Substitutions in a nanobody against a Marinicauda response regulator

The target is a response regulator from Marinicauda: MPRSRPTVLVVEDDAIIALDMKSMLEQCGCVVMGPASSIERALTLLESETPDAGVLDINLREERIWPVARALHERGTPFVLASGYSRVEVDPAFQSAPLLSKPVLISDIRRGLARIGILKDGG

The starting binder is a nanobody, numbered sequentially rather than by an antibody scheme: EVQLVESGGGLVQPGGSLRLSCVGSGRISPPVFMGWYRQAPGQEPEFLARIKWDGKTDYADSVKGRFTISRDLAKSTVYLQMDYLKPEDTAVYYCNALFPGMWEAAWGQGTQVTVSS

In silico complex, binder last:
Amino acid sequence: MPRSRPTVLVVEDDAIIALDMKSMLEQCGCVVMGPASSIERALTLLESETPDAGVLDINLREERIWPVARALHERGTPFVLASGYSRVEVDPAFQSAPLLSKPVLISDIRRGLARIGILKDGG
Amino acid sequence: EVQLVESGGGLVQPGGSLRLSCVGSGRISPPVFMGWYRQAPGQEPEFLARIKWDGKTDYADSVKGRFTISRDLAKSTVYLQMDYLKPEDTAVYYCNALFPGMWEAAWGQGTQVTVSS
């Protein structure tokens, strides 16, 4: 039977990683907003609609994700963070958000989204 | 610590109605969202409905028009009104909620709904 699918904003500047994220999220039953390759693009997308959740890469070329994280937070939209660095500084406001280590596997996505209540784990 | 408890499940004939309740306890502010899911034996869990902080609702296509989510914030309660029930609606029904400042959703223990002649 068809199901209502959560909409998830993906922000990731690497095009190959972004497509991989999109594919994994679609396999989890989500609809992807974006992927957005920059803060500016992500904020522009948020002007039109609000997603149910976000998957946010912390480091975007020369920038950090925090303006997008704040925009989601102000809207009450939960998110998971992703990082490829072994040590990463997370804005104190968001230190409790799930943090996924790259390379991100579909099981990491599923677990992160289940933790924030967007998906239910089968058991 | 927030705990969610579902109630209102039971046995009902096809075409019947049930109203599920999910009551939150503990020291809690209004949730970011509350939602309902179900799982039948041997099947993957299925999203049914969600009501967000701003009162907007989302429904799975499989239940749209038959199920209605609502809430009573003063009682920390979310409801699922289920009409025109079919045998394929037989499952354990779970509620969840995500609260501001928390990054881990609370889940209920589930309540059984059985639709059978």
């Amino acid at each position: 039977m068809p199901r209502s699918r959560p909409t998830v904003l993906v922000v990731e500047d690497d095009a190959i990683i972004a497509l991989d994220m999109k594919s994994m999220l679609e396999q989890c039953g989500c609809v992807v907003m974006g992927p957005a390759s920059s803060i500016e693009r992500a904020l522009t997308l948020l002007e039109s609609e609000t997603p149910d959740a976000g998957v946010l890469d912390i480091n975007l070329r020369e920038e950090r994700i925090w303006p997008v994280a704040r925009a989601l937070h102000e809207r009450g939209t939960p998110f998971v963070l992703a990082s490829g660095y072994s040590r990463v500084e997370v804005d104190p406001a968001f230190q409790s958000a799930p943090l996924l280590s790259k390379p991100v596997l579909i099981s990491d996505i599923r677990r992160g989204l289940a933790r924030i209540g967007i998906l239910k784990d089968g058991g | 610590e927030v705990q969610l408890v579902e109630s209102g499940g039971g046995l009902v004939q096809p075409g019947g109605s049930l109203r599920l309740s999910c009551v939150g306890s503990g020291r809690i502010s209004p949730p970011v969202f509350m939602g309902w899911y179900r799982q039948a034996p041997g099947q993957e869990p299925e999203f049914l409905a969600r009501i967000k902080w701003d009162g907007k609702t989302d429904y799975a296509d499989s239940v749209k028009g038959r199920f209605t989510i609502s809430r009573d914030l003063a009682k920390s309660t979310v409801y699922l009104q289920m009409d025109y029930l079919k045998p394929e609606d037989t499952a354990v029904y779970y509620c969840n909620a995500l609260f501001p400042g928390m990054w881990e959703a609370a889940w209920g223990q589930g309540t059984q709904v059985t639709v059978s002649s």

All structures here are computed models, and the binding outcomes are predictions drawn from them, not measurements.

The first candidate changes M to T at position 102 in CDR3, and its predicted engagement with the target intensifies. M102 has no stable contact, while threonine just grazes target S96 and R115. Elsewhere, binder D58 gains a salt bridge to target R3, and binder A60 and L98 settle against target S4 and I116, respectively, although binder W103 loses target P98. The shorter side chain may help mainly by letting its surroundings fit better. This candidate becomes the reference, the best design so far and the basis for further substitutions.

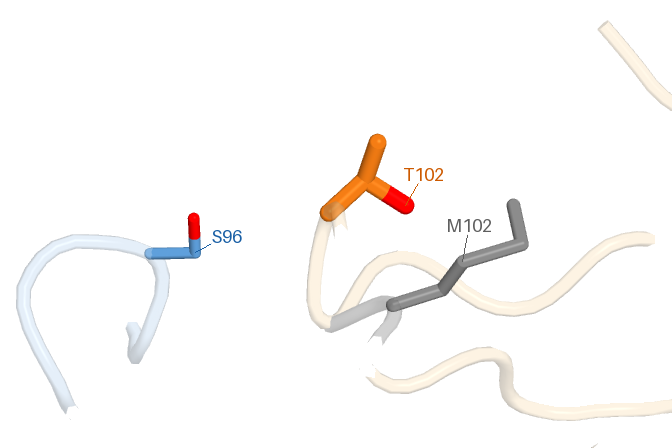
M to T at position 102 beside target S96, with the old side chain gray, the new one orange and the target blue. Each close-up shows one of several predicted models, with close polar atoms joined by dashes; some don't hold up in repeat predictions, and the text doesn't count them.

W to L at position 103 in CDR3 is evaluated for its effect on binding, and the predicted call is strongly unfavorable. The tryptophan lies against target P78, F79, S96 and A97, whereas the leucine variant cannot be placed reliably. Leucine is also hydrophobic but probably too small to cover this patch, so W103 stays.

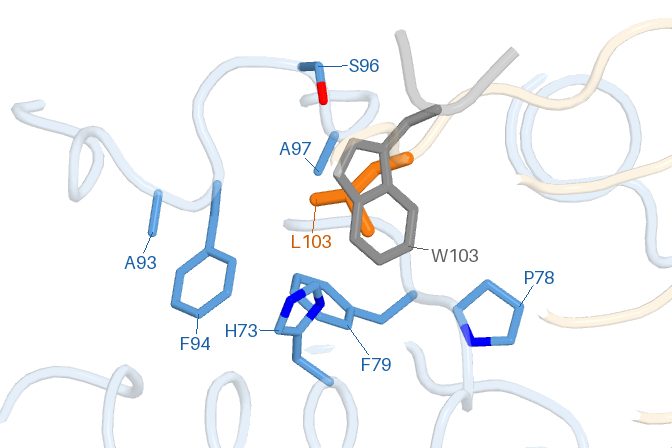
W to L at position 103, with target P78, F79, S96 and A97.

With R to W at position 50, W to H at 53, G to H at 101 and E to Q at 104 applied, predicted binding is reduced. In the reference, binder R50 forms a salt bridge with target D52, and binder W53 rests on target R75 and G76. In CDR3, the G101 backbone hydrogen-bonds to target S96, and E104 leans on target R115. The candidate has no dependable pose and is dropped. Losing the salt bridge is a plausible cost, but no substitution is isolated.

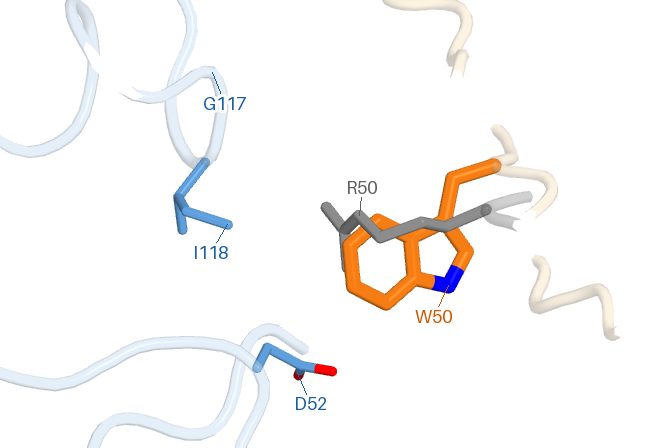
R to W at position 50, with target D52, G117 and I118.

For the variant with F to S at position 33 in CDR1, modelled engagement fades sharply. The phenyl ring covers target P78, G117 and I118, and with serine no clear binding arrangement emerges. A small polar side chain presumably leaves this nonpolar surface uncovered. The reference keeps F33.

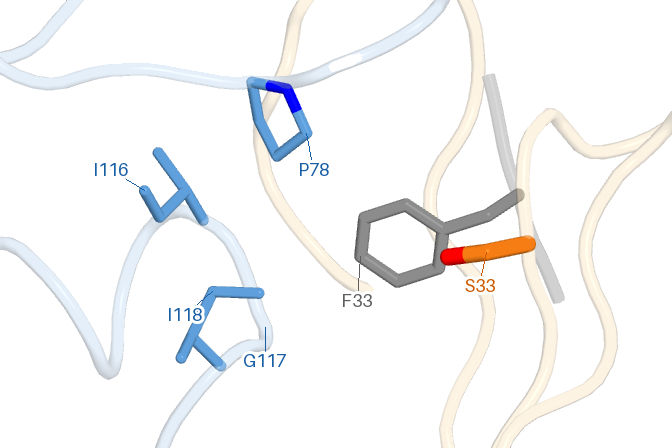
F to S at position 33, with target P78, I116, G117 and I118.

W to S at position 103 is evaluated next, and the predicted call is strongly unfavorable. Serine has little to offer in place of the indole's packing across target P78, F79, S96 and A97, and the complex becomes uncertain. Together with the leucine result, this suggests that the patch needs a broad ring. Tryptophan is retained.

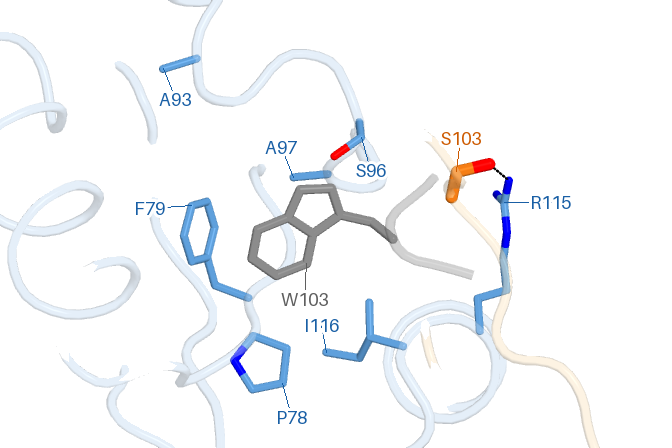
W to S at position 103, with target P78, F79, S96 and A97.

With D to K at position 58 in CDR2 applied, predicted binding is enhanced. The aspartate pairs with target R3 but also sits near the like charge of target D52. Lysine gives up the R3 pairing to lie against D52 and form a salt bridge with it, while binder K52 gains a hydrogen bond to the backbone of target R75. Turning repulsion into attraction likely outweighs the lost pair. This candidate becomes the reference.

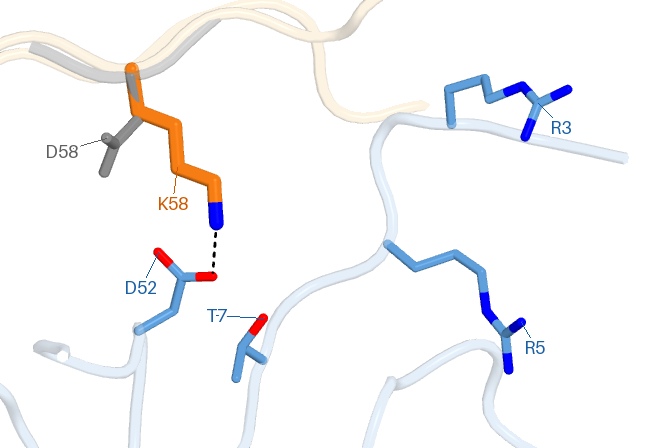
D to K at position 58, with target R3, R5, T7 and D52.

The next candidate combines R to Y at position 50, L to V at 98, G to D at 101 and A to V at 105, and its expected engagement falls steeply. In the reference, binder R50 pairs with target D52, and binder L98 touches target P78 and I116. Binder G101 and A105 hydrogen-bond through their backbones to target S96 and R115, respectively. Lost charge, shorter reach or crowding of those bonds could each matter, but there is no trustworthy pose to interpret. The reference stands.

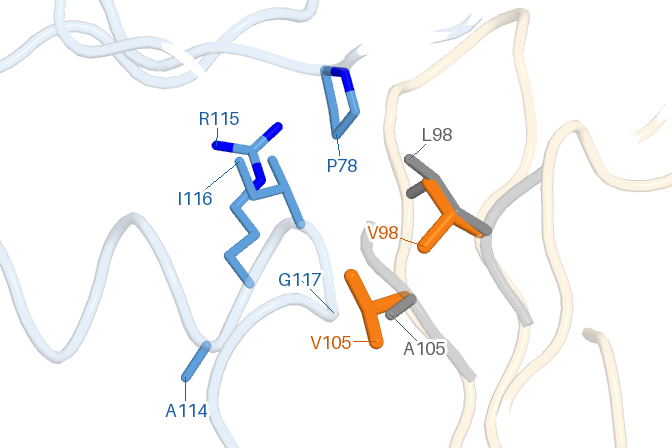
A to V at position 105 and L to V at 98, overlaid on the reference pose near target P78, R115 and I116.

K to T at position 52 in CDR2 is assessed alone, and the prediction for binding is unfavorable. Lysine reaches the backbone of target R75, while threonine makes no lasting contact, probably because it is too short to supply that hydrogen bond. The reference is unchanged.

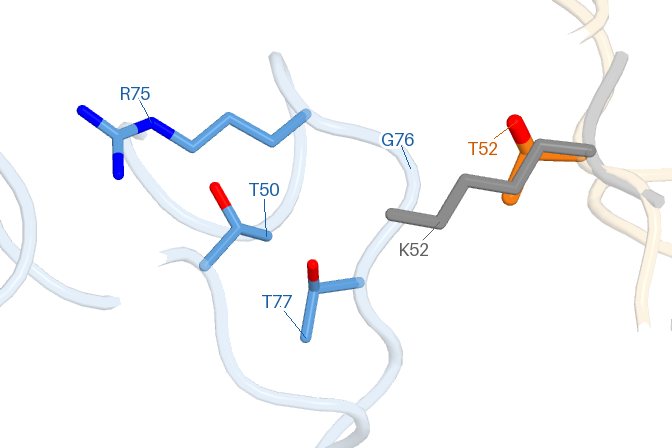
K to T at position 52, with target R75, G76 and T77.

With P to I at position 31, V to I at 32, K to T at 52 and T to Y at 102 applied, predicted binding is greatly reduced. Binder position 31 stays out of contact, 32 still meets target G76, and 102 still only brushes target S96 and R115. The hydrogen bond to target R75 disappears, as does the contact of binder A60 with target S4. These modest losses do not fully explain so large a drop. Nothing is carried forward.

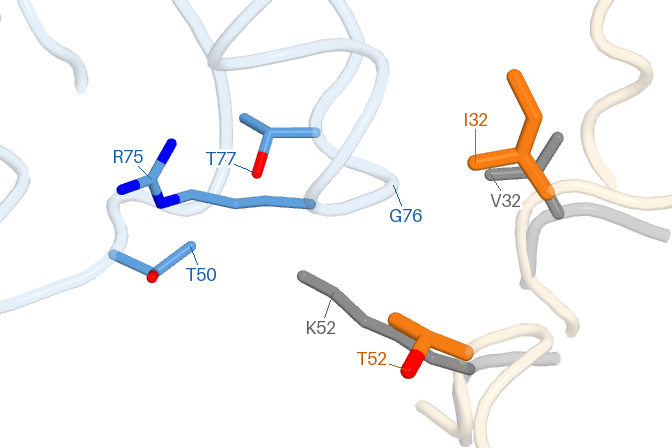
K to T at position 52 and V to I at 32, with target R75, G76 and T77.

For the variant with F to K at position 33, computed engagement weakens drastically. The ring's contacts with target P78, G117 and I118 give way to an unresolved complex. Lysine is long but charged and flexible, so, like serine, it seems a poor substitute for a flat nonpolar face. F33 stays.

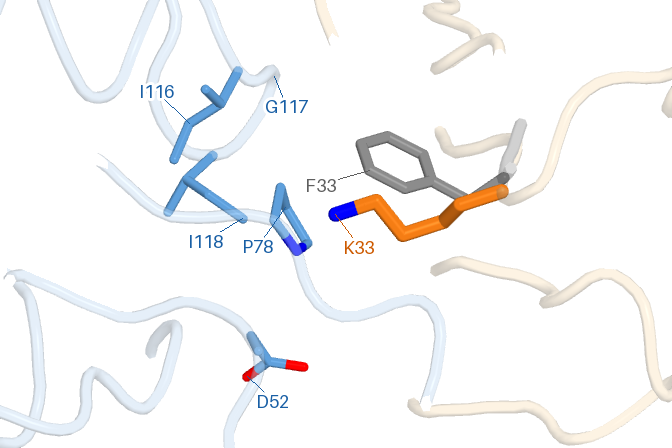
F to K at position 33, with target D52, P78, G117 and I118.

F to K at position 33, K to F at 58, G to T at 101 and T to I at 102 are evaluated together, and the predicted call is strongly unfavorable. The candidate removes the ring on target P78 and a salt bridge to target D52, and alters the residues beside target S96 and R115. It finds no convincing placement and is set aside. Lysine at 33 is already very costly alone, so this says little about the other substitutions.

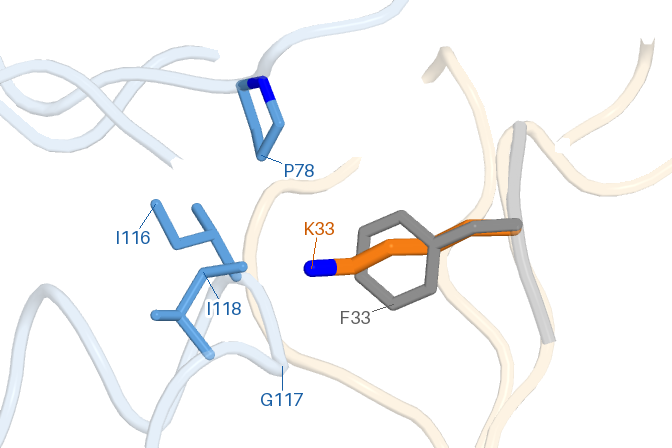
F to K at position 33, overlaid on the reference pose near target P78, G117 and I118.

With R to Y at position 50, L to P at 98, W to M at 103 and E to D at 104 applied, binding is expected to be much weaker. The original residues hold target D52, the surface around P78, and R115, while the new contacts cannot be read reliably. Losing the indole fits the earlier results at 103, and proline may also distort CDR3, but the effects are inseparable. The reference is kept.

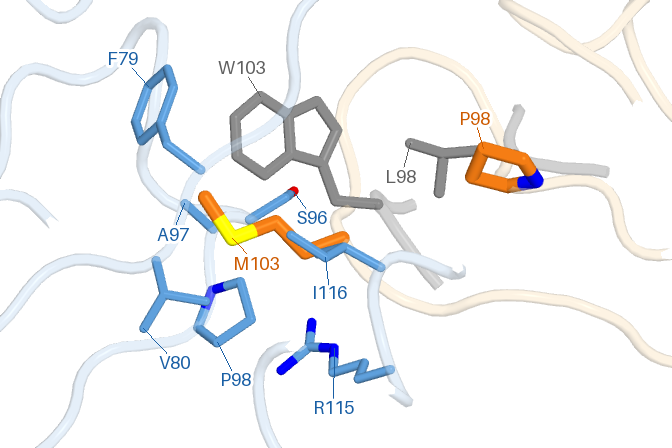
W to M at position 103 and L to P at 98, overlaid on the reference pose near target F79, S96, A97 and I116.

Another candidate carries F to I at position 33, R to I at 50, N to V at 96 and E to I at 104, and its modelled engagement fades sharply. Branched aliphatic groups replace the ring on target P78, the charge facing target D52, the amide bonded to the backbone of target G117 and the glutamate against target R115. No credible pose results, and the set is discarded. Hydrophobicity alone apparently cannot replace matched shape and polarity.

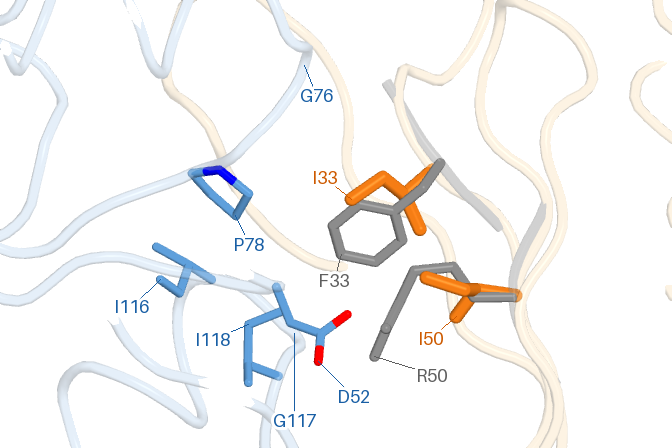
F to I at position 33 and R to I at 50, overlaid on the reference pose near target D52, P78 and G117.

V to I at position 32, W to G at 53 and P to E at 100 are evaluated jointly, and the predicted call is favorable. Binder I32 keeps the contact with target G76, and position 53, by now without a stable contact, gains none as glycine. Binder E100 hydrogen-bonds to target H73, where proline had no steady partner. Binder K52 adds packing on target G76 and a hydrogen bond to T77, the binder T102 backbone bonds to target R115, and binder W107 loses target L119. The new polar contacts may explain the gain, but the credit belongs to the set, which becomes the reference.

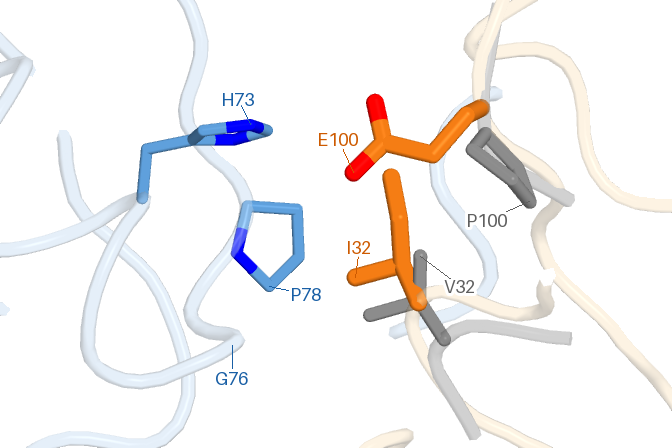
V to I at position 32 and P to E at 100, with target H73, G76 and P78.

With K to T at position 52, D to G at 54, K to S at 56 and G to A at 101 applied, predicted binding is enhanced. Binder T52 still touches target G76 but lacks lysine's hydrogen bonds to target R75 and T77. Binder positions 54 and 56 have no steady contact before or after, A101 preserves the backbone bond to target S96, and binder F47 loses target S4. The contacts do not explain the gain. Since threonine at 52 is unfavorable alone in an earlier reference, its effect may depend on the surrounding loop or be outweighed here. The whole set is carried forward.

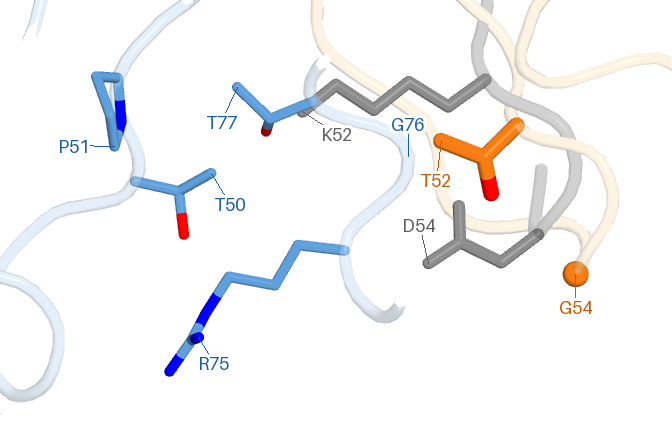
K to T at position 52 and D to G at 54, with target R75, G76 and T77.

For the variant with F to V at position 33, K to I at 58, T to K at 102 and W to V at 103, predicted engagement drops steeply. In the reference, binder F33 and W103 share target P78, binder K58 pairs with target D52, and the binder T102 backbone bonds to target R115. The candidate cannot be positioned with confidence and is not kept. Losing both rings is a likely cause, given the single substitutions at those sites.

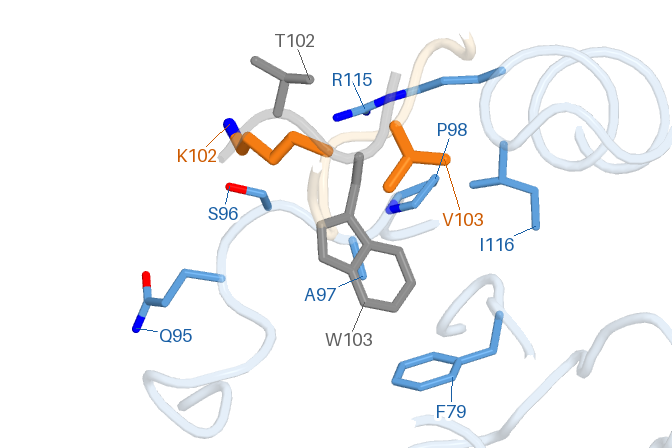
W to V at position 103 and T to K at 102, overlaid on the reference pose near target F79, S96, A97 and R115.

The best design overall carries I32, T52, G53, G54, S56, K58, E100, A101 and T102. It has a confidently modelled interface and is predicted to bind far better than the start: EVQLVESGGGLVQPGGSLRLSCVGSGRISPPIFMGWYRQAPGQEPEFLARITGGGSTKYADSVKGRFTISRDLAKSTVYLQMDYLKPEDTAVYYCNALFEATWEAAWGQGTQVTVSS

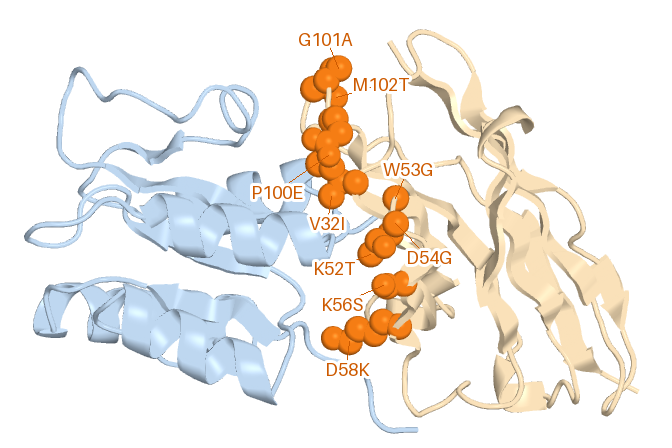
The final complex, with the target pale blue, the binder pale orange and side chains that differ from the start as orange spheres.

The predictions favor a binder that keeps aromatic F33 and W103 on the surface around target P78, with L98 alongside. They also favor positive charge facing target D52, supplied by binder R50 and K58, although only position 58 is tested alone. The best model has hydrogen bonds from binder Y37 and N96 to the backbone of target G117, from binder E100 to target H73, and from the CDR3 backbone to target S96 and R115, with threonine preferred over methionine at 102. The choices to avoid are small or charged residues at binder position 33, smaller nonaromatic ones at 103, and aspartate at 58. Binder positions 52 to 54 and 56 appear more open to change, but are best judged in combination.